# Shaping a nanobody interface for uracil-DNA glycosylase

A tyrosine sits in a short loop at the edge of this binding site, beside helices that offer a hydrophobic patch bordered by charged side chains. The target is uracil-DNA glycosylase from Anaerotignum, and the binder is a nanobody. All structures and binding outcomes here are computational predictions, not measurements.

Target sequence: MDHLTQLCARLQEAASASPYAEKKLVFGDGCQNPRLMMIGEAPGGDEEKQGRPFVGKAGKNLSAFLETIGLQREEIYISNVVKLRPTKESPKTGKAVNRPPSKDEIAIFLPFLQEEFKVVNPQWIVTLTP

Starting nanobody: QVQLQESGGGLVQAGGSLRLTCALSERTFYFQPIGWFRQPPGKEREFVASLRSSDGSTHYTDSVKGRFTISRDNAENTLYLQMNSLKTEDTAVYYCAAAYFPNTIEERGYAYWGQGTQVTVSS

Predicted complex (target, then binder):
């Protein structure tokens, strides 16, 4: 089991023993030791459903950006700071909709993100938004 | 990698005091509980105390309330367990541990562990 797989398994086990036990975690994916690691804020509904980062609307924007700079998705590593979907209740429909992660949610995942940086070992890091 | 290193254990007479120290390799775990567990001879490892730096909240197992105090020195990146009025039943290997998530109460939610330090309380 490689270091990234071991790291993700530790976070998954810890989540199962926490108030976040029912939340689906969405880990980063891509190549190891990439030239570029791209980091968004948090997964959305499509990412939660598919278990992959940047596969919904933000994923379309990512694909367009990568085309512009001449890179393929397989040549980079893509992740989010927060590994679970932040939601709020829609005032119109009553259904869960995406929201930006809170500062507390970001801080919760910072220790994991630091380990992720070390294990992935990118040459360059780009944060996407805010 | 996050590393935790305990020190300060030893032999002490009942009624005495010890202060355990846990050195943290990283300044992380501001929102996550960091705490102490212990394993008495021949028994399962059990929770002792935890502290969450973001709001100053602490939690203690009933058997140590009023006798043990958990605290953290952020400048030294160090967690302490002050153990007063020690009893022979406090004899155990003491472990420092850190969780990934806030409000983690179960041992299995603690992802990082030290190697332990022995505390022996003689009558």
């Amino acid at each position: 089991m490689d270091h990234l797989t071991q790291l993700c398994a530790r976070l998954q086990e810890a989540a199962s023993a926490s108030p976040y036990a029912e939340k689906k975690l969405v880990f980063g994916d891509g190549c190891q030791n990439p030239r570029l690691m791209m980091i968004g804020e948090a997964p959305g509904g499509d990412e939660e459903k598919q278990g992959r980062p940047f596969v919904g609307k933000a994923g379309k924007n990512l694909s367009a950006f990568l085309e512009t700079i001449g890179l393929q998705r397989e040549e980079i590593y893509i992740s989010n700071v927060v590994k679970l979907r932040p939601t709020k209740e829609s005032p119109k429909t009553g259904k869960a909709v995406n929201r930006p992660p809170s500062k507390d949610e970001i801080a919760i995942f910072l220790p994991f993100l630091q380990e992720e940086f070390k294990v992935v070992n990118p040459q360059w890091i780009v944060t996407l938004t805010p | 990698q996050v590393q935790l290193q305990e020190s300060g254990g030893g032999l002490v007479q009942a009624g005495g005091s010890l202060r355990l120290t846990c050195a943290l390799s990283e300044r992380t775990f501001y929102f996550q509980p960091i705490g102490w567990f212990r394993q008495p001879p021949g028994k399962e490892r059990e929770f002792v105390a935890s502290l969450r730096s973001s709001d100053g909240s602490t939690h203690y197992t009933d058997s140590v309330k009023g006798r043990f105090t958990i605290s953290r020195d952020n400048a030294e990146n160090t967690l302490y367990l002050q153990m007063n009025s020690l009893k022979t039943e406090d004899t155990a290997v003491y472990y420092c541990a850190a969780a990934y998530f806030p409000n983690t109460i179960e041992e299995r939610g603690y992802a990082y562990w030290g190697q332990g330090t022995q505390v022996t309380v003689s009558s």

Numbering runs sequentially along each chain, without an antibody scheme. In the starting model, the binder's Phe101 and Pro102 in CDR3 meet that tyrosine, target Tyr20, while CDR1 lies along target residues Asp104 to Pro111. Each variant is built on the running best, initially this design, and compared with it.

Variant 1. With Phe101Asn, Arg108His and Ala111Ile in CDR3, the nanobody is predicted to bind far worse. Binder Phe101 had nestled among target Leu11, Ala14, Ala15, Ser18, Tyr20, Ile108 and Phe109, while binder Arg108 formed a salt bridge with target Glu13. Small, polar asparagine probably suits that mostly nonpolar pocket poorly, but the variant cannot be placed reliably and the swaps cannot be judged separately.

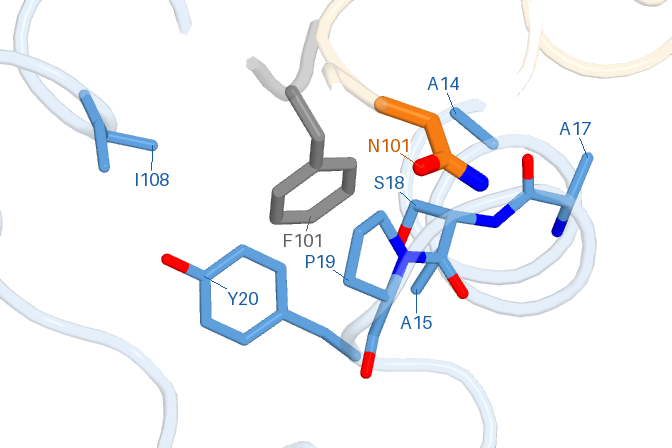
Phe101Asn overlaid on the earlier pose near target Ala14, Tyr20 and Ile108, with the old side chain gray, the new one orange and target residues blue. Each close-up shows one of several predicted models, with close polar atoms joined by dashes; some don't hold up in repeat predictions, and the text doesn't count them.

Variant 2. Thr28Lys and Phe31Tyr in CDR1, with Tyr112Leu in CDR3, are computed to be strongly unfavorable. The original residues touched target Pro111, Asp104 and Ala107, and binder Tyr112 hydrogen-bonded to target Glu115. No dependable pose emerges, though leucine's inability to make that bond is one plausible cost.

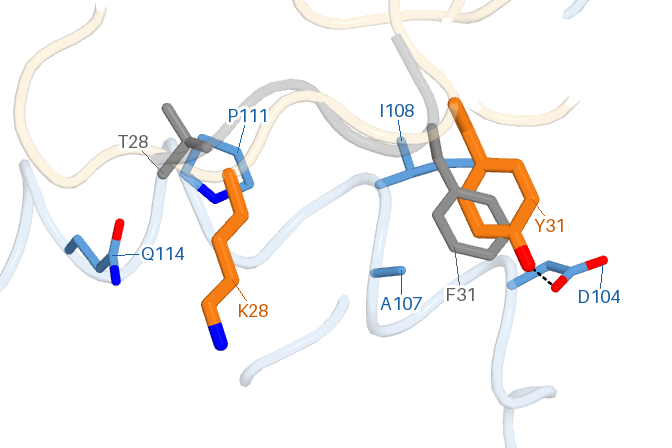
Phe31Tyr and Thr28Lys beside target Asp104, Ala107 and Pro111.

Variant 3. Phe101Glu alone greatly reduces predicted binding. The model no longer settles on a placement, probably because glutamate gives up the ring's broad packing and would bury a negative charge among hydrophobic side chains.

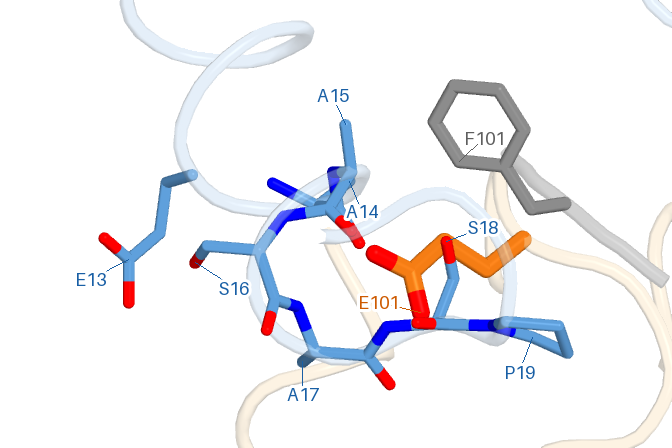
Phe101Glu overlaid on the earlier pose, along target Glu13 to Pro19.

Variant 4. Thr28Ile is predicted to bind worse. The threonine rested against target Pro111, which might seem a good partner for isoleucine too. The variant's position is uncertain, and the contacts do not explain the loss.

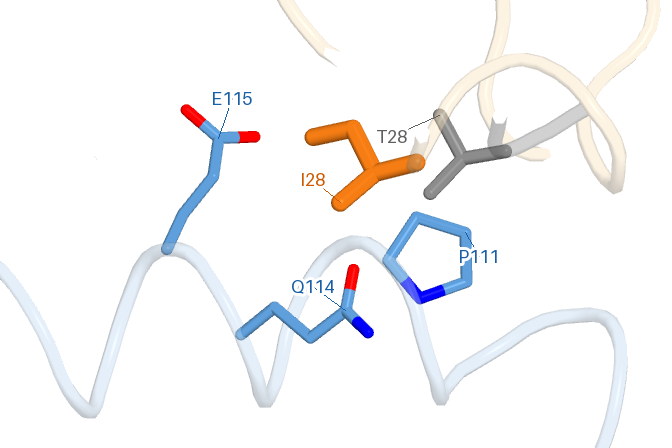
Thr28Ile near target Pro111, Gln114 and Glu115.

Variant 5. Under Phe31Asn, Phe101Val and Gly109Ile, the modelled interface deteriorates sharply. Two contacting rings disappear, a glycine that grazed target Ala14 and Ala17 gains bulk, and no clear pose remains. Valine is hydrophobic but may be too short to fill the pocket.

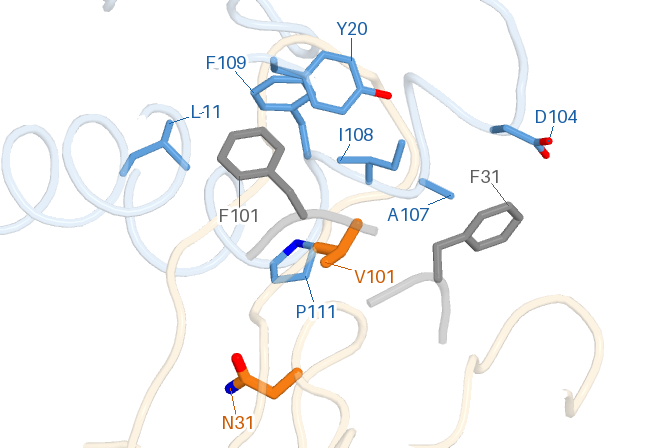
Phe101Val and Phe31Asn overlaid on the earlier pose, with target Leu11, Tyr20, Ala107 and Ile108.

Variant 6. Phe31Ile, Asn103Asp and Arg108Lys together are computed to be unfavorable. Binder Asn103 had leaned on target Pro19, and binder Arg108 bonded to target Glu13 and Ser16. Lysine keeps the charge but may not reproduce arginine's spread of hydrogen bonds, an idea the uncertain pose cannot confirm.

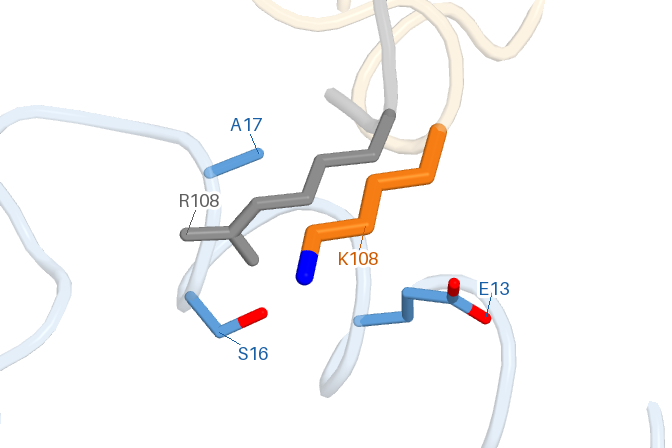
Arg108Lys with target Glu13, Ser16 and Ala17.

Variant 7. Combining Phe31Tyr, Arg108Val and Tyr112Phe leaves predicted binding much reduced. The last two swaps remove the groups that bonded to target Glu13, Ser16 and Glu115. Losing these polar links may be why the binder finds no reliable position.

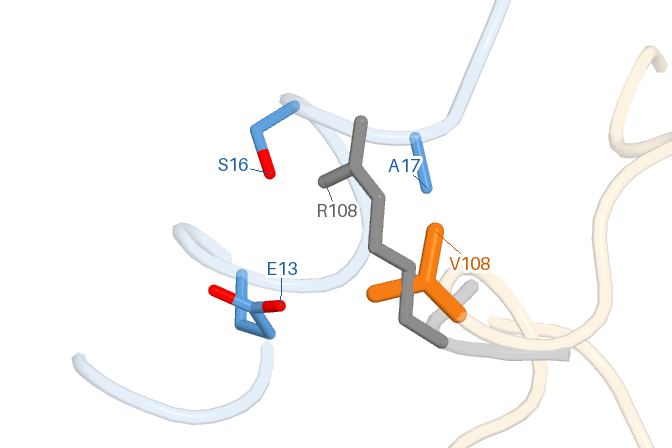
Arg108Val overlaid on the earlier pose beside target Glu13, Ser16 and Ala17.

Variant 8. Phe101Ala by itself is predicted to bind far worse. A methyl group cannot span the pocket from target Leu11 to Tyr20, and the pose becomes uncertain. Since alanine adds neither charge nor bulk, the missing ring is the likely cause.

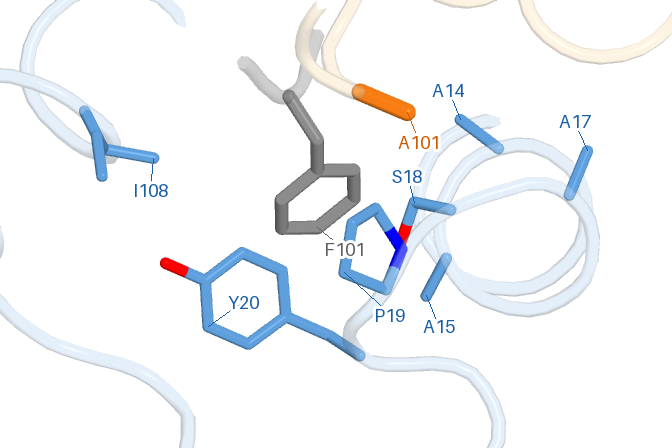
Phe101Ala overlaid on the earlier pose near target Ala14, Tyr20 and Ile108.

Variant 9. With Ile34Met in CDR1 and Asn103Gly and Glu106Asp in CDR3, the modelled interface improves, giving a new running best. Binder position 34 has no steady target contact before or after, Gly103 only brushes target Pro19, and Asp106 keeps the contact with target Ala17. Binder Arg108 loses its salt bridge to target Glu13 and its bond to the Ser16 backbone, so these appear dispensable. The contacts do not explain the gain, though glycine might let the loop settle more comfortably.

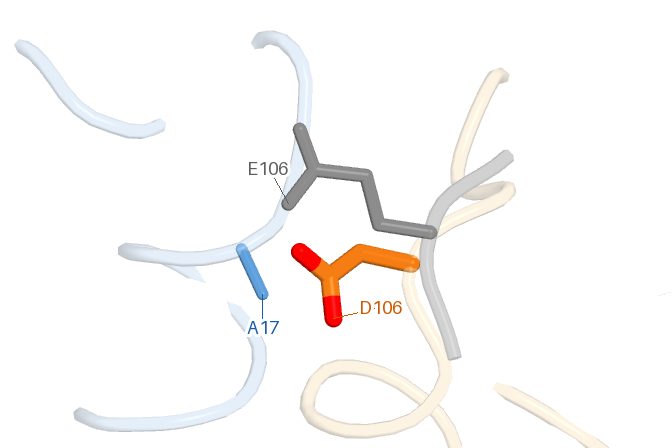
Glu106Asp next to target Ala17.

Variant 10. Pro33Ser in CDR1 is computed to be favorable and is carried forward. Neither residue steadily touches the target, but the interface rearranges. Binder Val2 gains packing and a backbone hydrogen bond with target Glu115, and binder Glu26 bonds to target Gln114. Meanwhile binder Phe31, Gln32 and Pro102 let go of target Ala107, Pro111 and Tyr20, respectively. Removing proline's backbone constraint plausibly allows CDR1 to reseat.

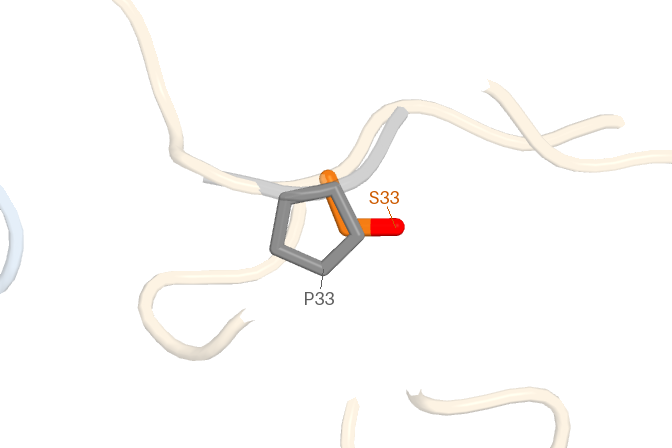
Pro33Ser, with no target residue close enough to be drawn.

Variant 11. Thr28Val, Arg108Trp and Gly109Gln sharply reduce predicted binding. All three original residues made only glancing contact, the first with target Gln114 and the others around target Ala14 and Ala17. The larger CDR3 side chains may crowd that helix, although there is no trustworthy pose to show it.

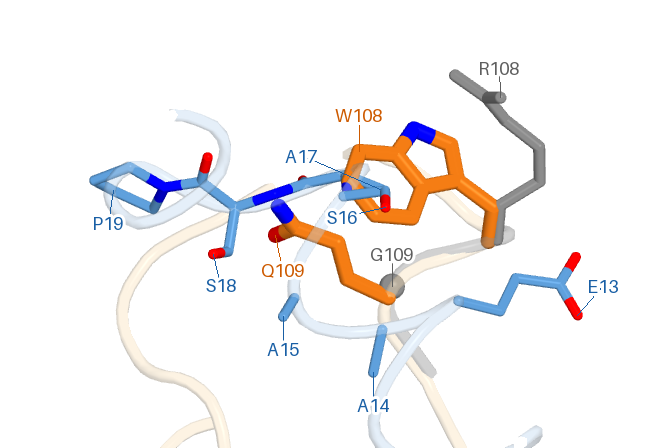
Arg108Trp and Gly109Gln overlaid on the earlier pose, along target Glu13 to Pro19.

Variant 12. After Glu26Ser, Tyr30Trp and Gly109Ala, predicted binding is essentially unchanged, and the running best stays. Serine gives up a hydrogen bond to target Gln114 and a salt bridge to Lys118, but also removes a like charge near target Glu115. Binder Trp30 skims target Pro111, binder Ala109 packs against target Ala17, and backbone bonds to target Glu115 and Arg10 vanish. Gains and losses may cancel.

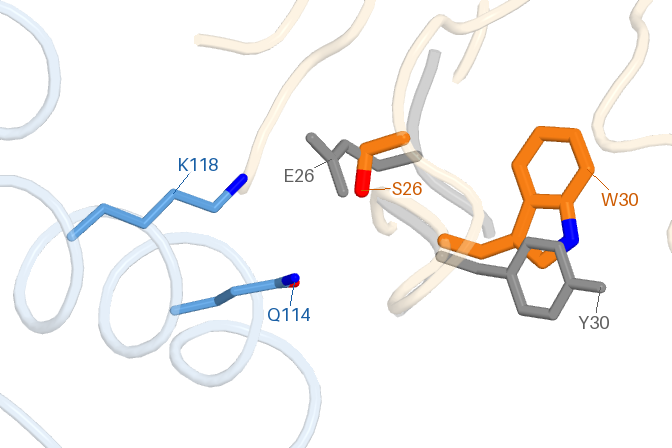
Glu26Ser and Tyr30Trp with target Gln114 and Lys118.

Variant 13. Arg52Ser in CDR2, with Tyr100Trp and Asp106Glu in CDR3, is predicted to bind better and becomes the running best. Binder Tyr100 touched target Leu11, Pro111 and Phe112, and tryptophan keeps these while reaching Arg10 and Ala14. Binder position 52 still lacks steady contact, and the restored Glu106 stays on target Ala17. Elsewhere, binder Gln1 bonds to target Lys118 and binder Pro102 regains target Tyr20, while binder Val2 leaves target Glu115. The broader ring bridging both helices is an appealing explanation, but it is not tested alone.

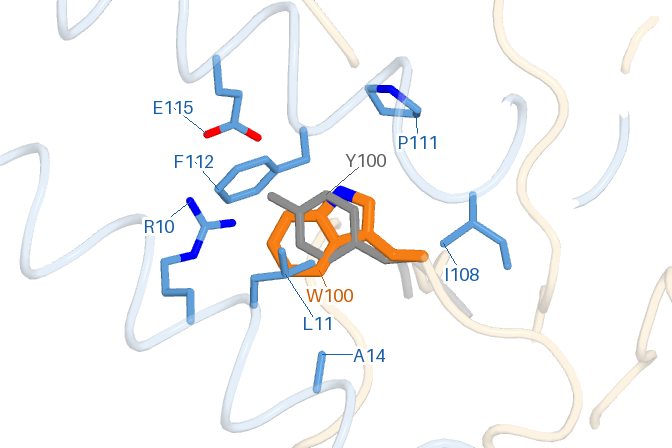
Tyr100Trp among target Arg10, Leu11, Ala14, Pro111 and Phe112.

Variant 14. Tyr30Trp, Thr104Ser and Tyr112Asn are computed to be highly unfavorable. Binder Trp30 gains packing on target Pro111, and Ser104 grazes the target much as threonine did. Binder Asn112, however, loses tyrosine's hydrogen bond and packing with target Glu115, and binder Gln1 and Phe31 also lose contacts. Asparagine's short reach is the likeliest problem.

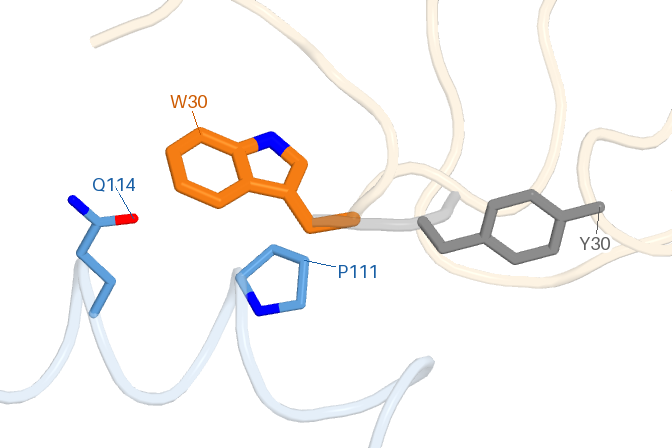
Tyr30Trp near target Pro111 and Gln114.

Variant 15. With Phe29Val, Phe31Trp and Ile105Arg, the modelled interface deteriorates greatly. Binder Phe29 covered target Leu110, Pro111 and Gln114, whereas valine reaches only Pro111. Binder Trp31 adds no new partner, and position 105 stays out of steady contact. Binder Tyr112 picks up target Arg10, but the bond to target Lys118 goes. Thinner CDR1 packing may account for the decline.

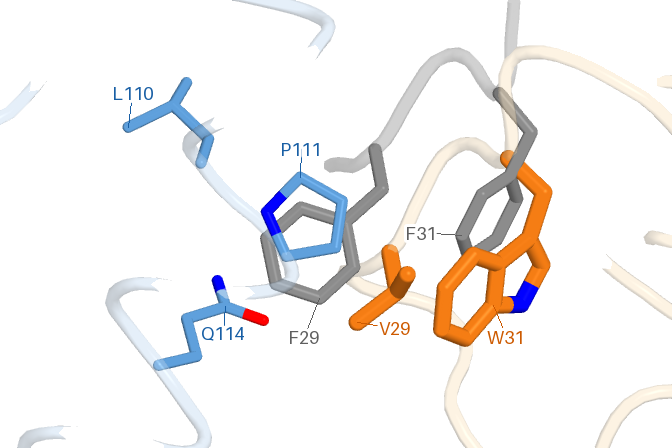
Phe29Val and Phe31Trp beside target Leu110, Pro111 and Gln114.

Variant 16. Phe31Leu, Thr104Arg and Tyr112Phe give a design predicted to bind much worse. The pose shifts, binder Leu31 loses target Pro111, and binder Arg104 merely skims target Ala17 to Pro19. Binder Phe112 no longer engages target Glu115, which suggests that tyrosine's hydroxyl matters, although the other swaps may contribute.

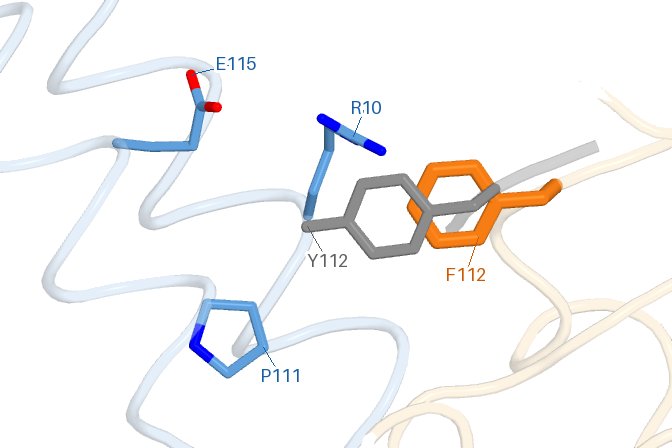
Tyr112Phe with target Arg10, Pro111 and Glu115.

Variant 17. Phe29Trp, Phe101Trp and Tyr112Lys severely reduce predicted binding. Three well-connected aromatic residues change at once, and the complex cannot be modelled with confidence. Tryptophan may overfill the pocket beside target Tyr20, and offering a positive charge to target Glu115 does not rescue the combination.

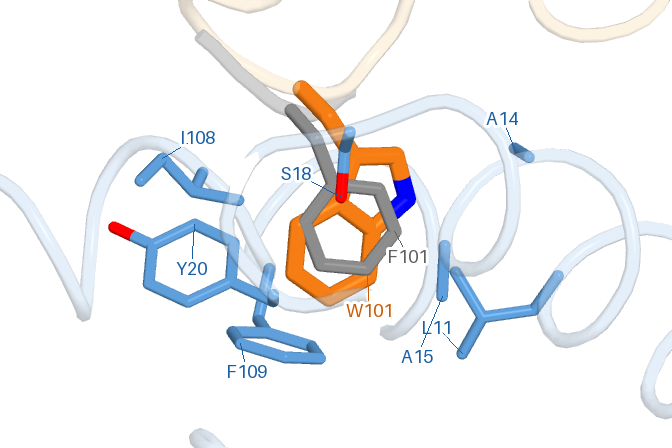
Phe101Trp among target Leu11, Tyr20, Ile108 and Phe109.

Variant 18. Phe29Leu, Gln32Trp and Pro102Leu are computed to be very unfavorable. Binder Gln32 and Pro102 both lay against target Ile108, with the proline also meeting Tyr20. With no reliable pose, crowding, a looser CDR3 and the loss of the binder's Phe29 ring all remain possible causes.

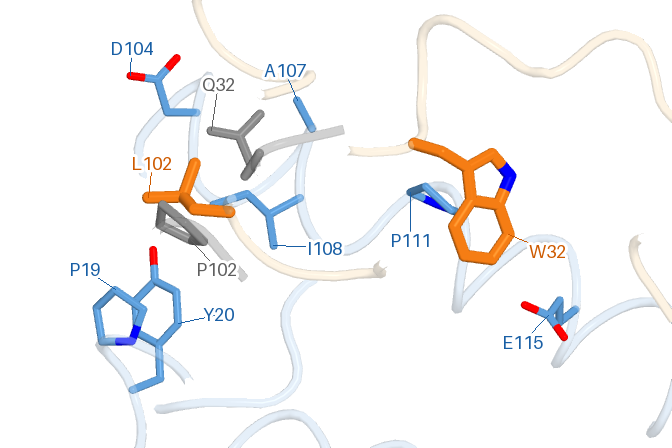
Pro102Leu and Gln32Trp near target Tyr20, Ile108 and Pro111.

The overall best is variant 13, which has a confidently modelled interface and is predicted to bind far better than the start. It carries Pro33Ser, Ile34Met, Arg52Ser, Tyr100Trp and Asn103Gly, with position 106 back at glutamate.

Final nanobody: QVQLQESGGGLVQAGGSLRLTCALSERTFYFQSMGWFRQPPGKEREFVASLSSSDGSTHYTDSVKGRFTISRDNAENTLYLQMNSLKTEDTAVYYCAAAWFPGTIEERGYAYWGQGTQVTVSS

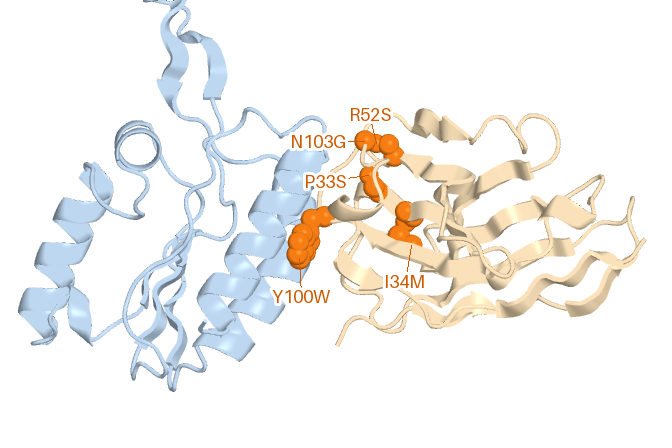
The whole final complex, with the target pale blue, the binder pale orange and side chains that differ from the start as orange spheres.

For this target, the predictions favor an aromatic core in CDR3. The firmest preference is phenylalanine at binder position 101, in the pocket lined by target Leu11, Tyr20, Ile108 and Phe109. Combined swaps also point to tryptophan at binder position 100 across the two helices, tyrosine at 112 to bond with target Glu115, and phenylalanine at 29 against target Leu110 and Pro111. Binder Phe31, Gln32 and Pro102 complete the packing, while serine is preferred to proline at 33, apparently through loop shape. The models argue against small or charged residues at binder position 101 and, less directly, against removing the hydroxyl at 112 or placing anything much larger than alanine at 109.